User: The target is the hydrogenase maturation factor HypA from the Terrabacteria group: MHELPITENILSIALKHAQAAGARRVTDIHIVLGKFSSIVDDSVQFYWDLISGGTICEGARLHFQRLTPRMRCQDCQHEFEVTGEIQPCPQCNSLNLTLLSGDEFYLESIEIER

The starting design is a 64-residue minibinder: SDEVEEIAQAKINLILEKYKDSKDFRLKIKIDLREEDGKRKIRYIIKVEDGDEEEEFEFEIEEN

Structure prediction before any mutation:
């Protein structure tokens, strides 16, 4: 699991936008994760605490939002939400499925003070 | 990009000019990162607190 490089990317993006806005401090970081993402909140928090020190992001509060996965059946084009384990298409029982959403990991927003 | 940064700084500086005589104001910015129609859009929501008064400004920059 490679949470460190992903956390570094979030920090880099946050610093870029905070510096462009003339921030003295980043107070909040809003991160979106799909439920099927292999990323673990506590691991991201752990690496954030390690790498953000000495930057204007030090001490920022991390907020994680988990999104319910959605899939599309490639055989019948039915779209459905997945609330647990992977399941066949509820309409045609096909296993030929494409993930529409639910493996995301991205920075949604930052809050800064100037 | 440098262009987005310059535009954002210019717009923020215009807001700050309105409050240049205030010594006790706070500026909080929320920066929303979105992608629409294959283009990145950066939305700035700027809240200025000056004593008991509060004013909010909003603008968006499209990144090519």
């Amino acid at each position: 699991m490679h949470e460190l490089p992903i956390t570094e990317n979030i920090l880099s993006i946050a610093l870029k936008h905070a510096q462009a806005a003339g921030a003295r401090r980043v107070t909040d970081i809003h991160i979106v994760l799909g439920k099927f993402s292999s990323i673990v909140d506590d691991s991201v928090q752990f690496y954030w605490d390690l790498i953000s020190g000495g930057t204007i992001c030090e001490g920022a509060r991390l907020h994680f939002q988990r999104l319910t996965p959605r899939m599309r059946c490639q055989d019948c084009q039915h779209e459905f939400e997945v609330t647990g384990e992977i399941q066949p298409c509820p309409q045609c029982n096909s296993l030929n499925l494409t993930l529409l959403s639910g493996d995301e990991f991205y920075l949604e927003s930052i809050e800064i003070e100037r | 990009s440098d262009e987005v940064e310059e535009i954002a700084q210019a717009k923020i500086n215009l807001i700050l000019e309105k409050y240049k005589d205030s010594k006790d104001f706070r500026l909080k910015i929320k920066i929303d990162l979105r992608e629409e129609d294959g283009k990145r859009k950066i939305r700035y929501i700027i809240k200025v607190e000056d004593g008991d008064e509060e004013e909010e400004f909003e603008f968006e920059i499209e990144e090519n």

How does it sit on the target?

Expert: The structures and binding effects discussed here all come from computation, not from experiment. The binder's first strand pairs with a target strand: binder Leu27, Ile29, Ile31 and Leu33 form backbone hydrogen bonds with target Arg114, Ile112, Ile110 and Glu108, respectively. Binder Ile31, Leu33 and Ile42 also lean on His17 in a target helix. Along the binder's first helix, Glu5, Ile12 and Leu16 meet target Ala20, Ala21 and Arg114, in that order.

User: The first step changes the binder's first helix with p.Lys11Arg. What happens?

Expert: It ranks about level with the start, which remains the running best. Both side chains are long and positively charged, and neither keeps a steady contact with the target.

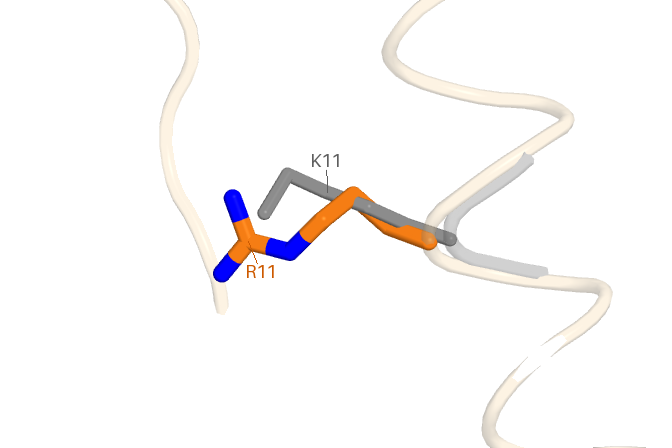
Close-up of p.Lys11Arg, with the old side chain gray and the new one orange; target residues, blue in these close-ups, are too distant to appear here. In every panel, a dashed line is a polar contact in that particular model; the text goes by what most predictions agree on, which may be fewer bonds.

User: What about p.Glu55Asp, in the third strand?

Expert: It ranks higher and becomes the running best. Aspartate keeps the negative charge on a shorter side chain. Neither residue engages the target steadily, so the contacts leave this gain unexplained.

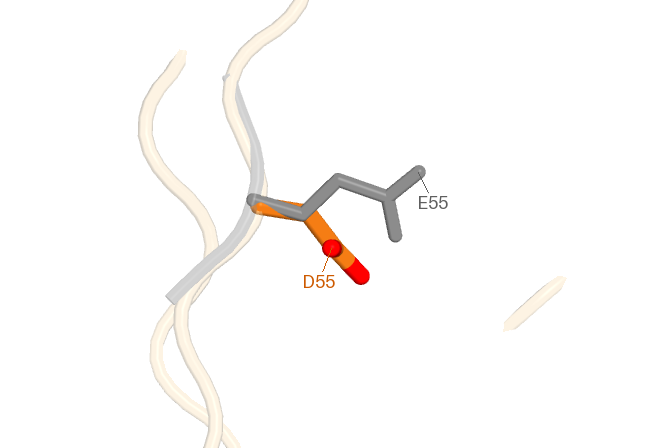
Close-up of p.Glu55Asp, with no target residue near enough to draw.

User: And p.Leu33Val, in the first strand?

Expert: This is expected to reduce affinity sharply, so leucine stays. Leu33 rests against target His17 and Leu107 while its backbone bonds to Glu108. The valine variant has no reliable predicted placement. Valine is shorter and branches next to the backbone, which may spoil the fit in this design, though there are no new contacts to confirm that.

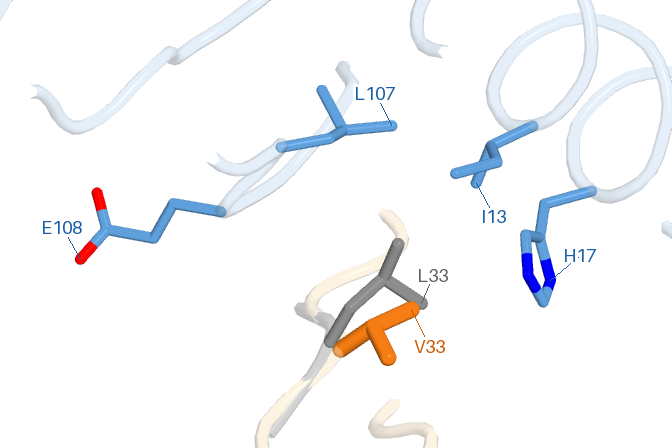
The p.Leu33Val variant laid onto the earlier pose, with target Ile13, His17, Leu107 and Glu108.

User: How does p.Glu5Leu do, in the first helix?

Expert: Predicted affinity is essentially unchanged, and the change is not kept. Glu5 touches target Ala20, while leucine reaches Lys16 and His17 as well. Binder Leu16 also settles against target Arg114. The broader hydrophobic contact brings no evident advantage.

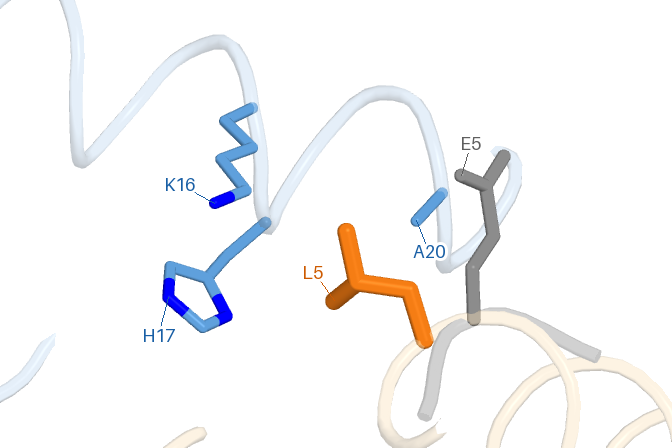
Close-up of p.Glu5Leu with target Lys16, His17 and Ala20.

User: What does p.Ile31Gln do, in the middle of the pairing strand?

Expert: It underperforms badly in silico and is dropped. Ile31 packs against target His17 and Ile110 and shares a backbone hydrogen bond with the latter. With glutamine, the binder finds no dependable pose. A plausible reason is that a polar amide is costly to bury where a hydrocarbon side chain bridges the target's helix and strand.

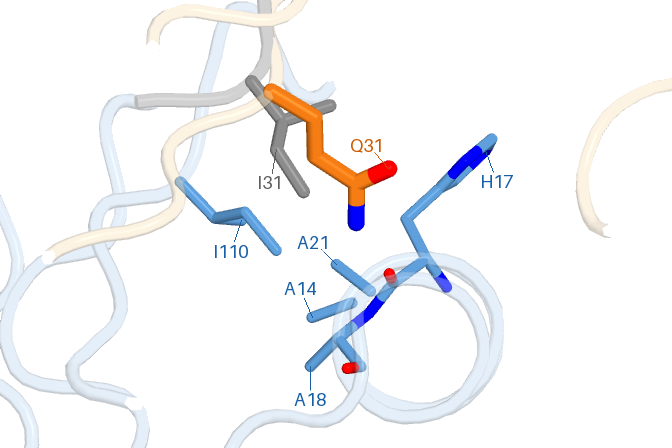
The p.Ile31Gln variant laid onto the earlier pose, with target Ala14, His17, Ala18, Ala21 and Ile110.

User: Back at position 33, what comes of p.Leu33Ile?

Expert: It ranks far lower, and the running best stands. Leucine's contacts with target His17, Leu107 and Glu108 give way to a complex that cannot be modelled with confidence. Isoleucine matches leucine in size but branches early, like valine, so shape may matter in the design as it now stands.

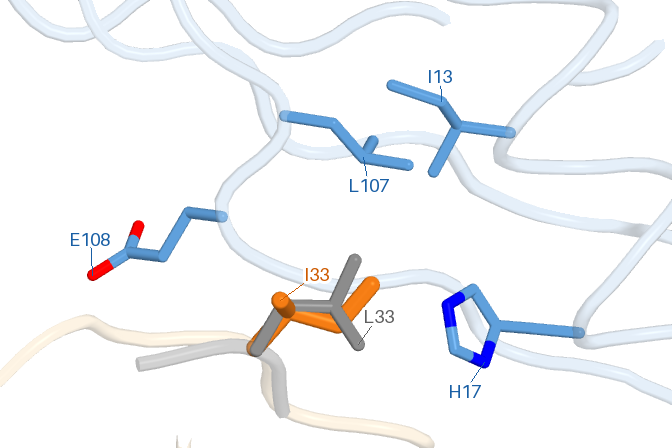
Close-up of p.Leu33Ile with target Ile13, His17, Leu107 and Glu108.

User: How about p.Gln9Leu, in the first helix?

Expert: Affinity is expected to fall, so glutamine stays. In the running best, Gln9 hydrogen-bonds to the backbone of target Ala20, near the end of the target helix. Leucine lies against Ala20 and Ala21 but has no polar group to offer. Its packing apparently does not make up for the amide.

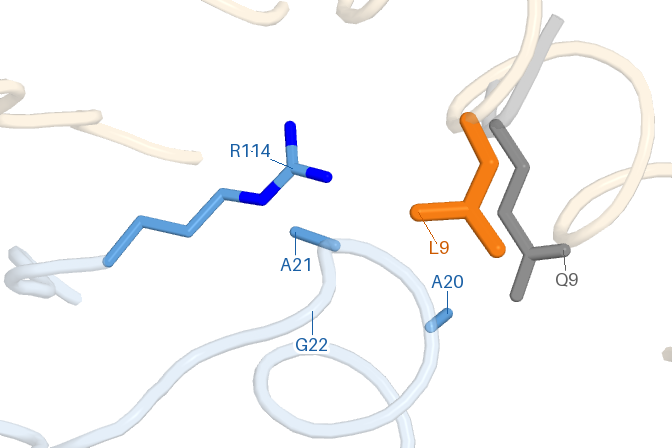
Close-up of p.Gln9Leu with target Ala20, Ala21, Gly22 and Arg114.

User: What happens with p.Glu5Trp/p.Leu16Ala/p.Arg26Asn, spanning the first helix and first strand?

Expert: The trio ranks about the same, and none of it carries forward. Trp5 extends the contact with target Ala20 to Lys16 and His17. Ala16 gives up leucine's faint touch on target Arg114, and Asn26 loses the salt bridge Arg26 makes with target Glu113. Meanwhile, binder Asn13 gains a hydrogen bond to Arg114. These effects may cancel, or each may be small.

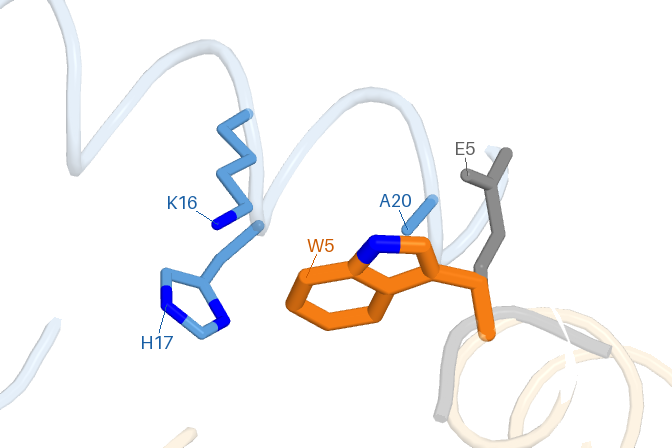
Close-up of p.Glu5Trp with target Lys16, His17 and Ala20.

User: And p.Leu16Glu on its own?

Expert: It is expected to enhance affinity greatly, making it the running best. Leucine only grazes target Arg114, whereas glutamate forms a salt bridge with it. Binder Asn13 also hydrogen-bonds to that arginine, and Gln9 packs against target Ala20.

Some contacts disappear: binder Arg26's salt bridge to Glu113, Leu27's packing on Arg114 and Ile31's on His17. Giving the positive arginine an oppositely charged partner seems to outweigh those losses.

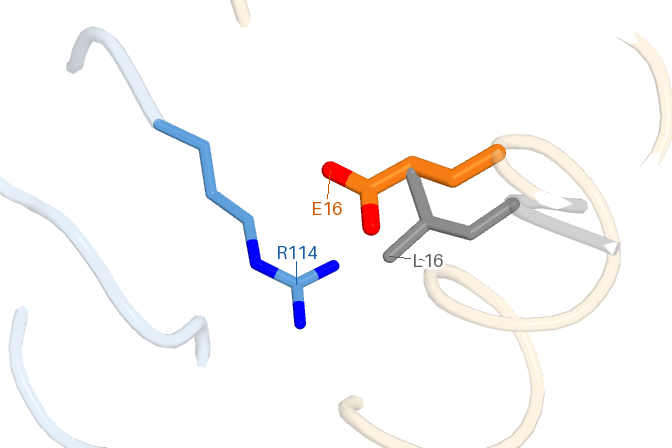
Close-up of p.Leu16Glu with target Arg114.

User: What about p.Leu27Trp, early in the pairing strand?

Expert: The ranking hardly moves, so Leu27 remains. Its backbone hydrogen bond with target Arg114 is replaced by packing of the tryptophan against that residue. Binder Ile29 also gains contact with Arg114, and Gln9 with target Ala21. The large ring seems to be accommodated, but without net benefit.

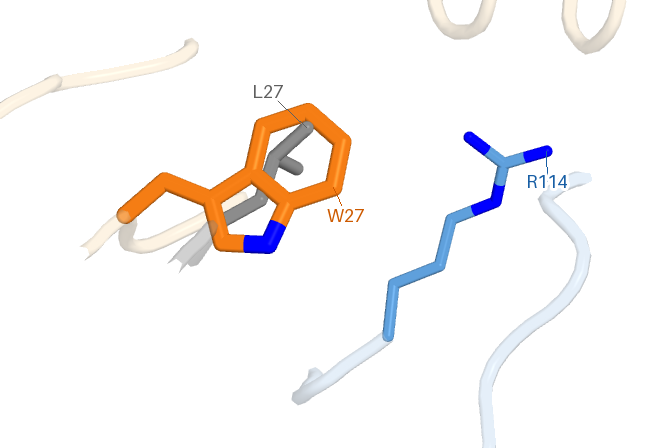
Close-up of p.Leu27Trp with target Arg114.

User: How does p.Gln9Val fare?

Expert: It ranks much lower and is discarded. Gln9 both packs against target Ala20 and bonds to its backbone, while valine scarcely reaches it. Binder Leu27 regains packing on target Arg114, without rescuing the result. Like leucine, valine cannot form the side-chain hydrogen bond. Its shorter reach and poorer fit to a helix may explain the larger penalty.

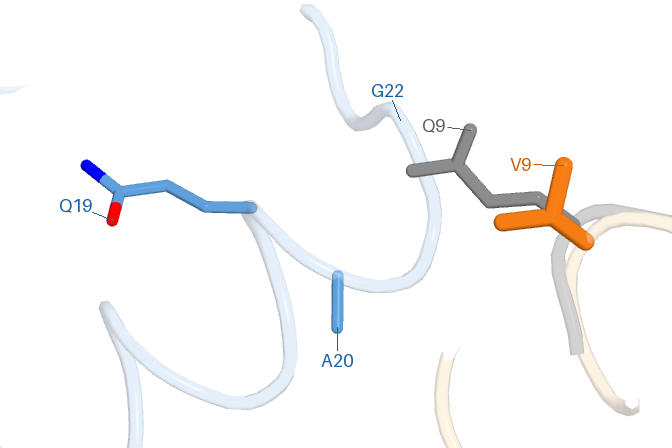
Close-up of p.Gln9Val with target Gln19, Ala20 and Gly22.

User: What comes of p.Asp2Asn/p.Leu27Val/p.Asp32Glu?

Expert: The combination outperforms the running best in silico and takes its place. Position 2, in the first helix, has no steady target contact before or after. Val27 keeps the backbone bond to target Arg114 and adds packing there. Further along the strand, Asp32 only brushes target Glu108 and Ser109, while the longer Glu32 rests against Ser109.

Binder Ile29 also gains contact with Arg114, and Ile31 recovers its contact with His17. Valine and glutamate generally suit strands better than the residues they replace, which may help, but no single change can be credited.

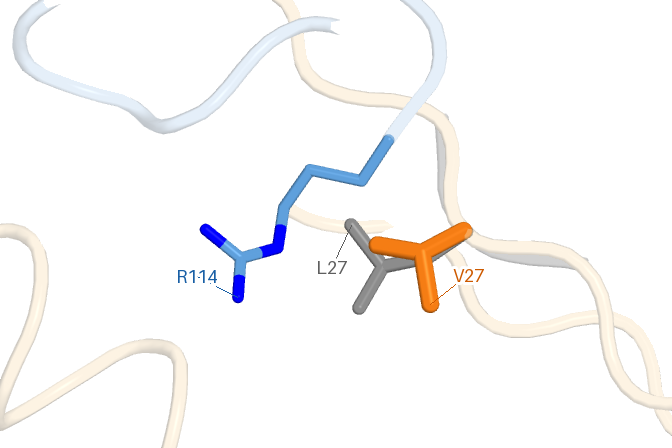
Close-up of p.Leu27Val with target Arg114.

User: What does p.Leu33Ile do in this design?

Expert: This time it ranks about equal, and leucine is retained. Isoleucine preserves the packing on target His17 and Leu107 and the backbone bond to Glu108. Early branching is therefore not ruled out here. The changes adopted since the previous attempt may hold the interface well enough to tolerate a different shape.

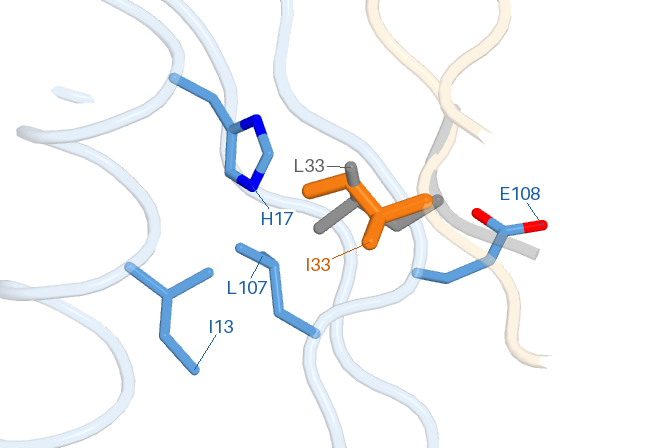
Close-up of p.Leu33Ile with target Ile13, His17, Leu107 and Glu108.

User: And p.Ile29Ala, on the same strand?

Expert: Little change in affinity is predicted, and Ile29 stays. Alanine loses the contact with target Arg114 but still packs against Ile112 and bonds to its backbone. That suggests strand pairing matters more here than side-chain bulk.

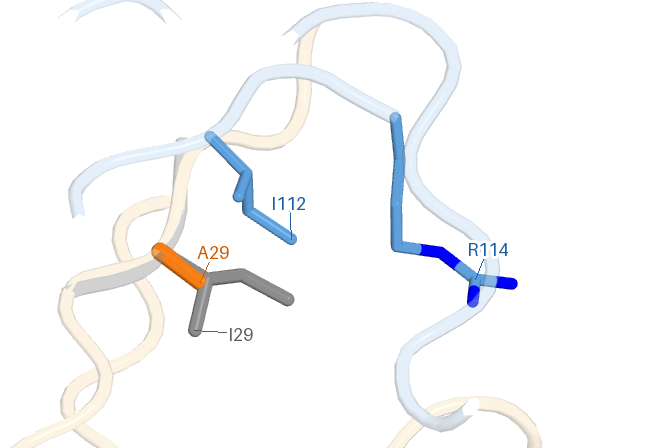
Close-up of p.Ile29Ala with target Ile112 and Arg114.

User: What happens with p.Glu16Asn?

Expert: A large drop in affinity is expected, so glutamate is kept. The salt bridge to target Arg114 dwindles to a marginal touch, and binder Asn13 loses its hydrogen bond to the same residue. Asparagine is polar, but shorter and uncharged. Taken with the leucine comparison, this suggests the site rewards a negative charge that can reach the arginine.

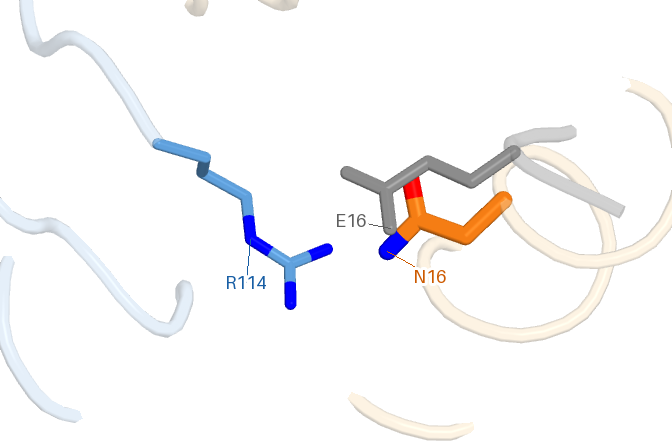
Close-up of p.Glu16Asn with target Arg114.

User: How does p.Glu5Leu do on the current running best?

Expert: Again it ranks about the same and is not adopted. Leucine adds target Lys16 to the existing Ala20 contact, while binder Gln9 loses both its hydrogen bond and its packing with Ala20. The gain and losses might offset each other, though the level result also cautions against attributing glutamine's value entirely to that bond.

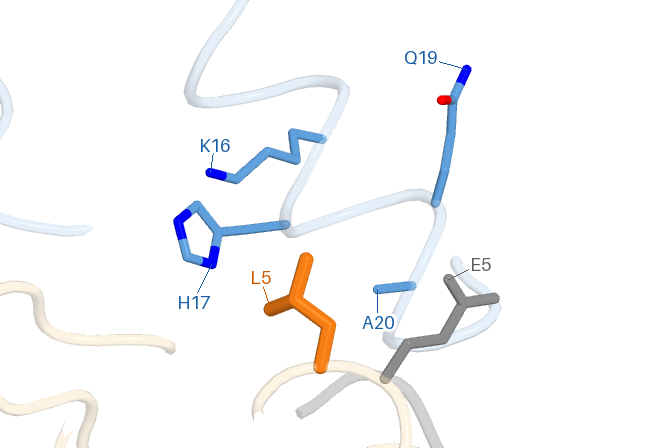
Close-up of p.Glu5Leu with target Lys16, His17, Gln19 and Ala20.

User: What about p.Ile29Val?

Expert: It performs comparably in silico, leaving the running best in place. Like alanine, valine keeps the backbone bond and packing with target Ile112 and loses touch with Arg114. That extra contact appears dispensable.

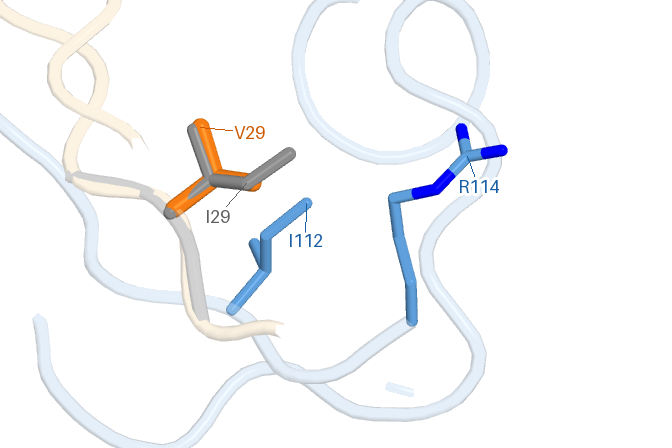
Close-up of p.Ile29Val with target Ile112 and Arg114.

User: Which design comes out best overall?

Expert: The one carrying p.Asp2Asn/p.Leu16Glu/p.Leu27Val/p.Asp32Glu/p.Glu55Asp: SNEVEEIAQAKINLIEEKYKDSKDFRVKIKIELREEDGKRKIRYIIKVEDGDEEDEFEFEIEEN

It ranks far higher than the start, and its interface is predicted with confidence. The strand pairing persists, while binder Ile12, Asn13, Glu16, Val27 and Ile29 gather around target Arg114. Binder Glu63 also forms a salt bridge with target Lys16.

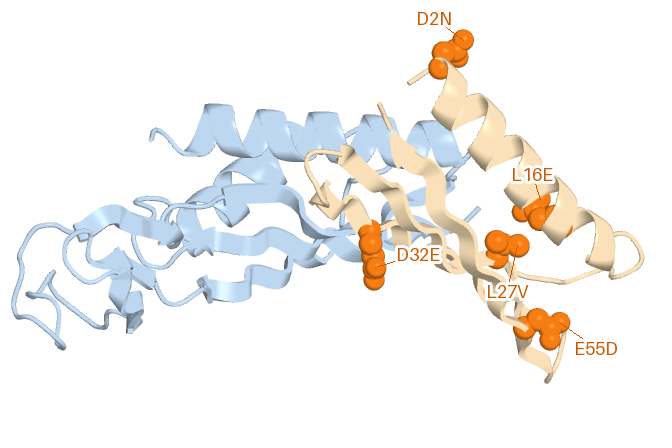
The whole final complex, with the target pale blue, the binder pale orange and side chains that differ from the start as orange spheres.

User: So what does this target want from a binder?

Expert: The predictions favor a strand that pairs with the target from Glu108 to Arg114 and presents hydrophobic side chains toward His17, Leu107 and Ile110. On the binder, that means isoleucine at 31 and leucine at 33. Isoleucine can substitute at 33, but only in the later design.

From the neighboring helix, they favor glutamate at binder position 16 to pair with target Arg114, supported by Asn13, and glutamine at 9 to reach the backbone of target Ala20. Val27, Glu32 and Asn2 are favored only as a group, and Asp55 for reasons the contacts do not reveal.

Position 29 accepts smaller hydrophobic residues, and extra hydrophobic contact at 5 or bulk at 27 brings no predicted gain. The choices to avoid, by these predictions, are a polar amide at 31, valine at 33, leucine or valine at 9, and an uncharged replacement for Glu16.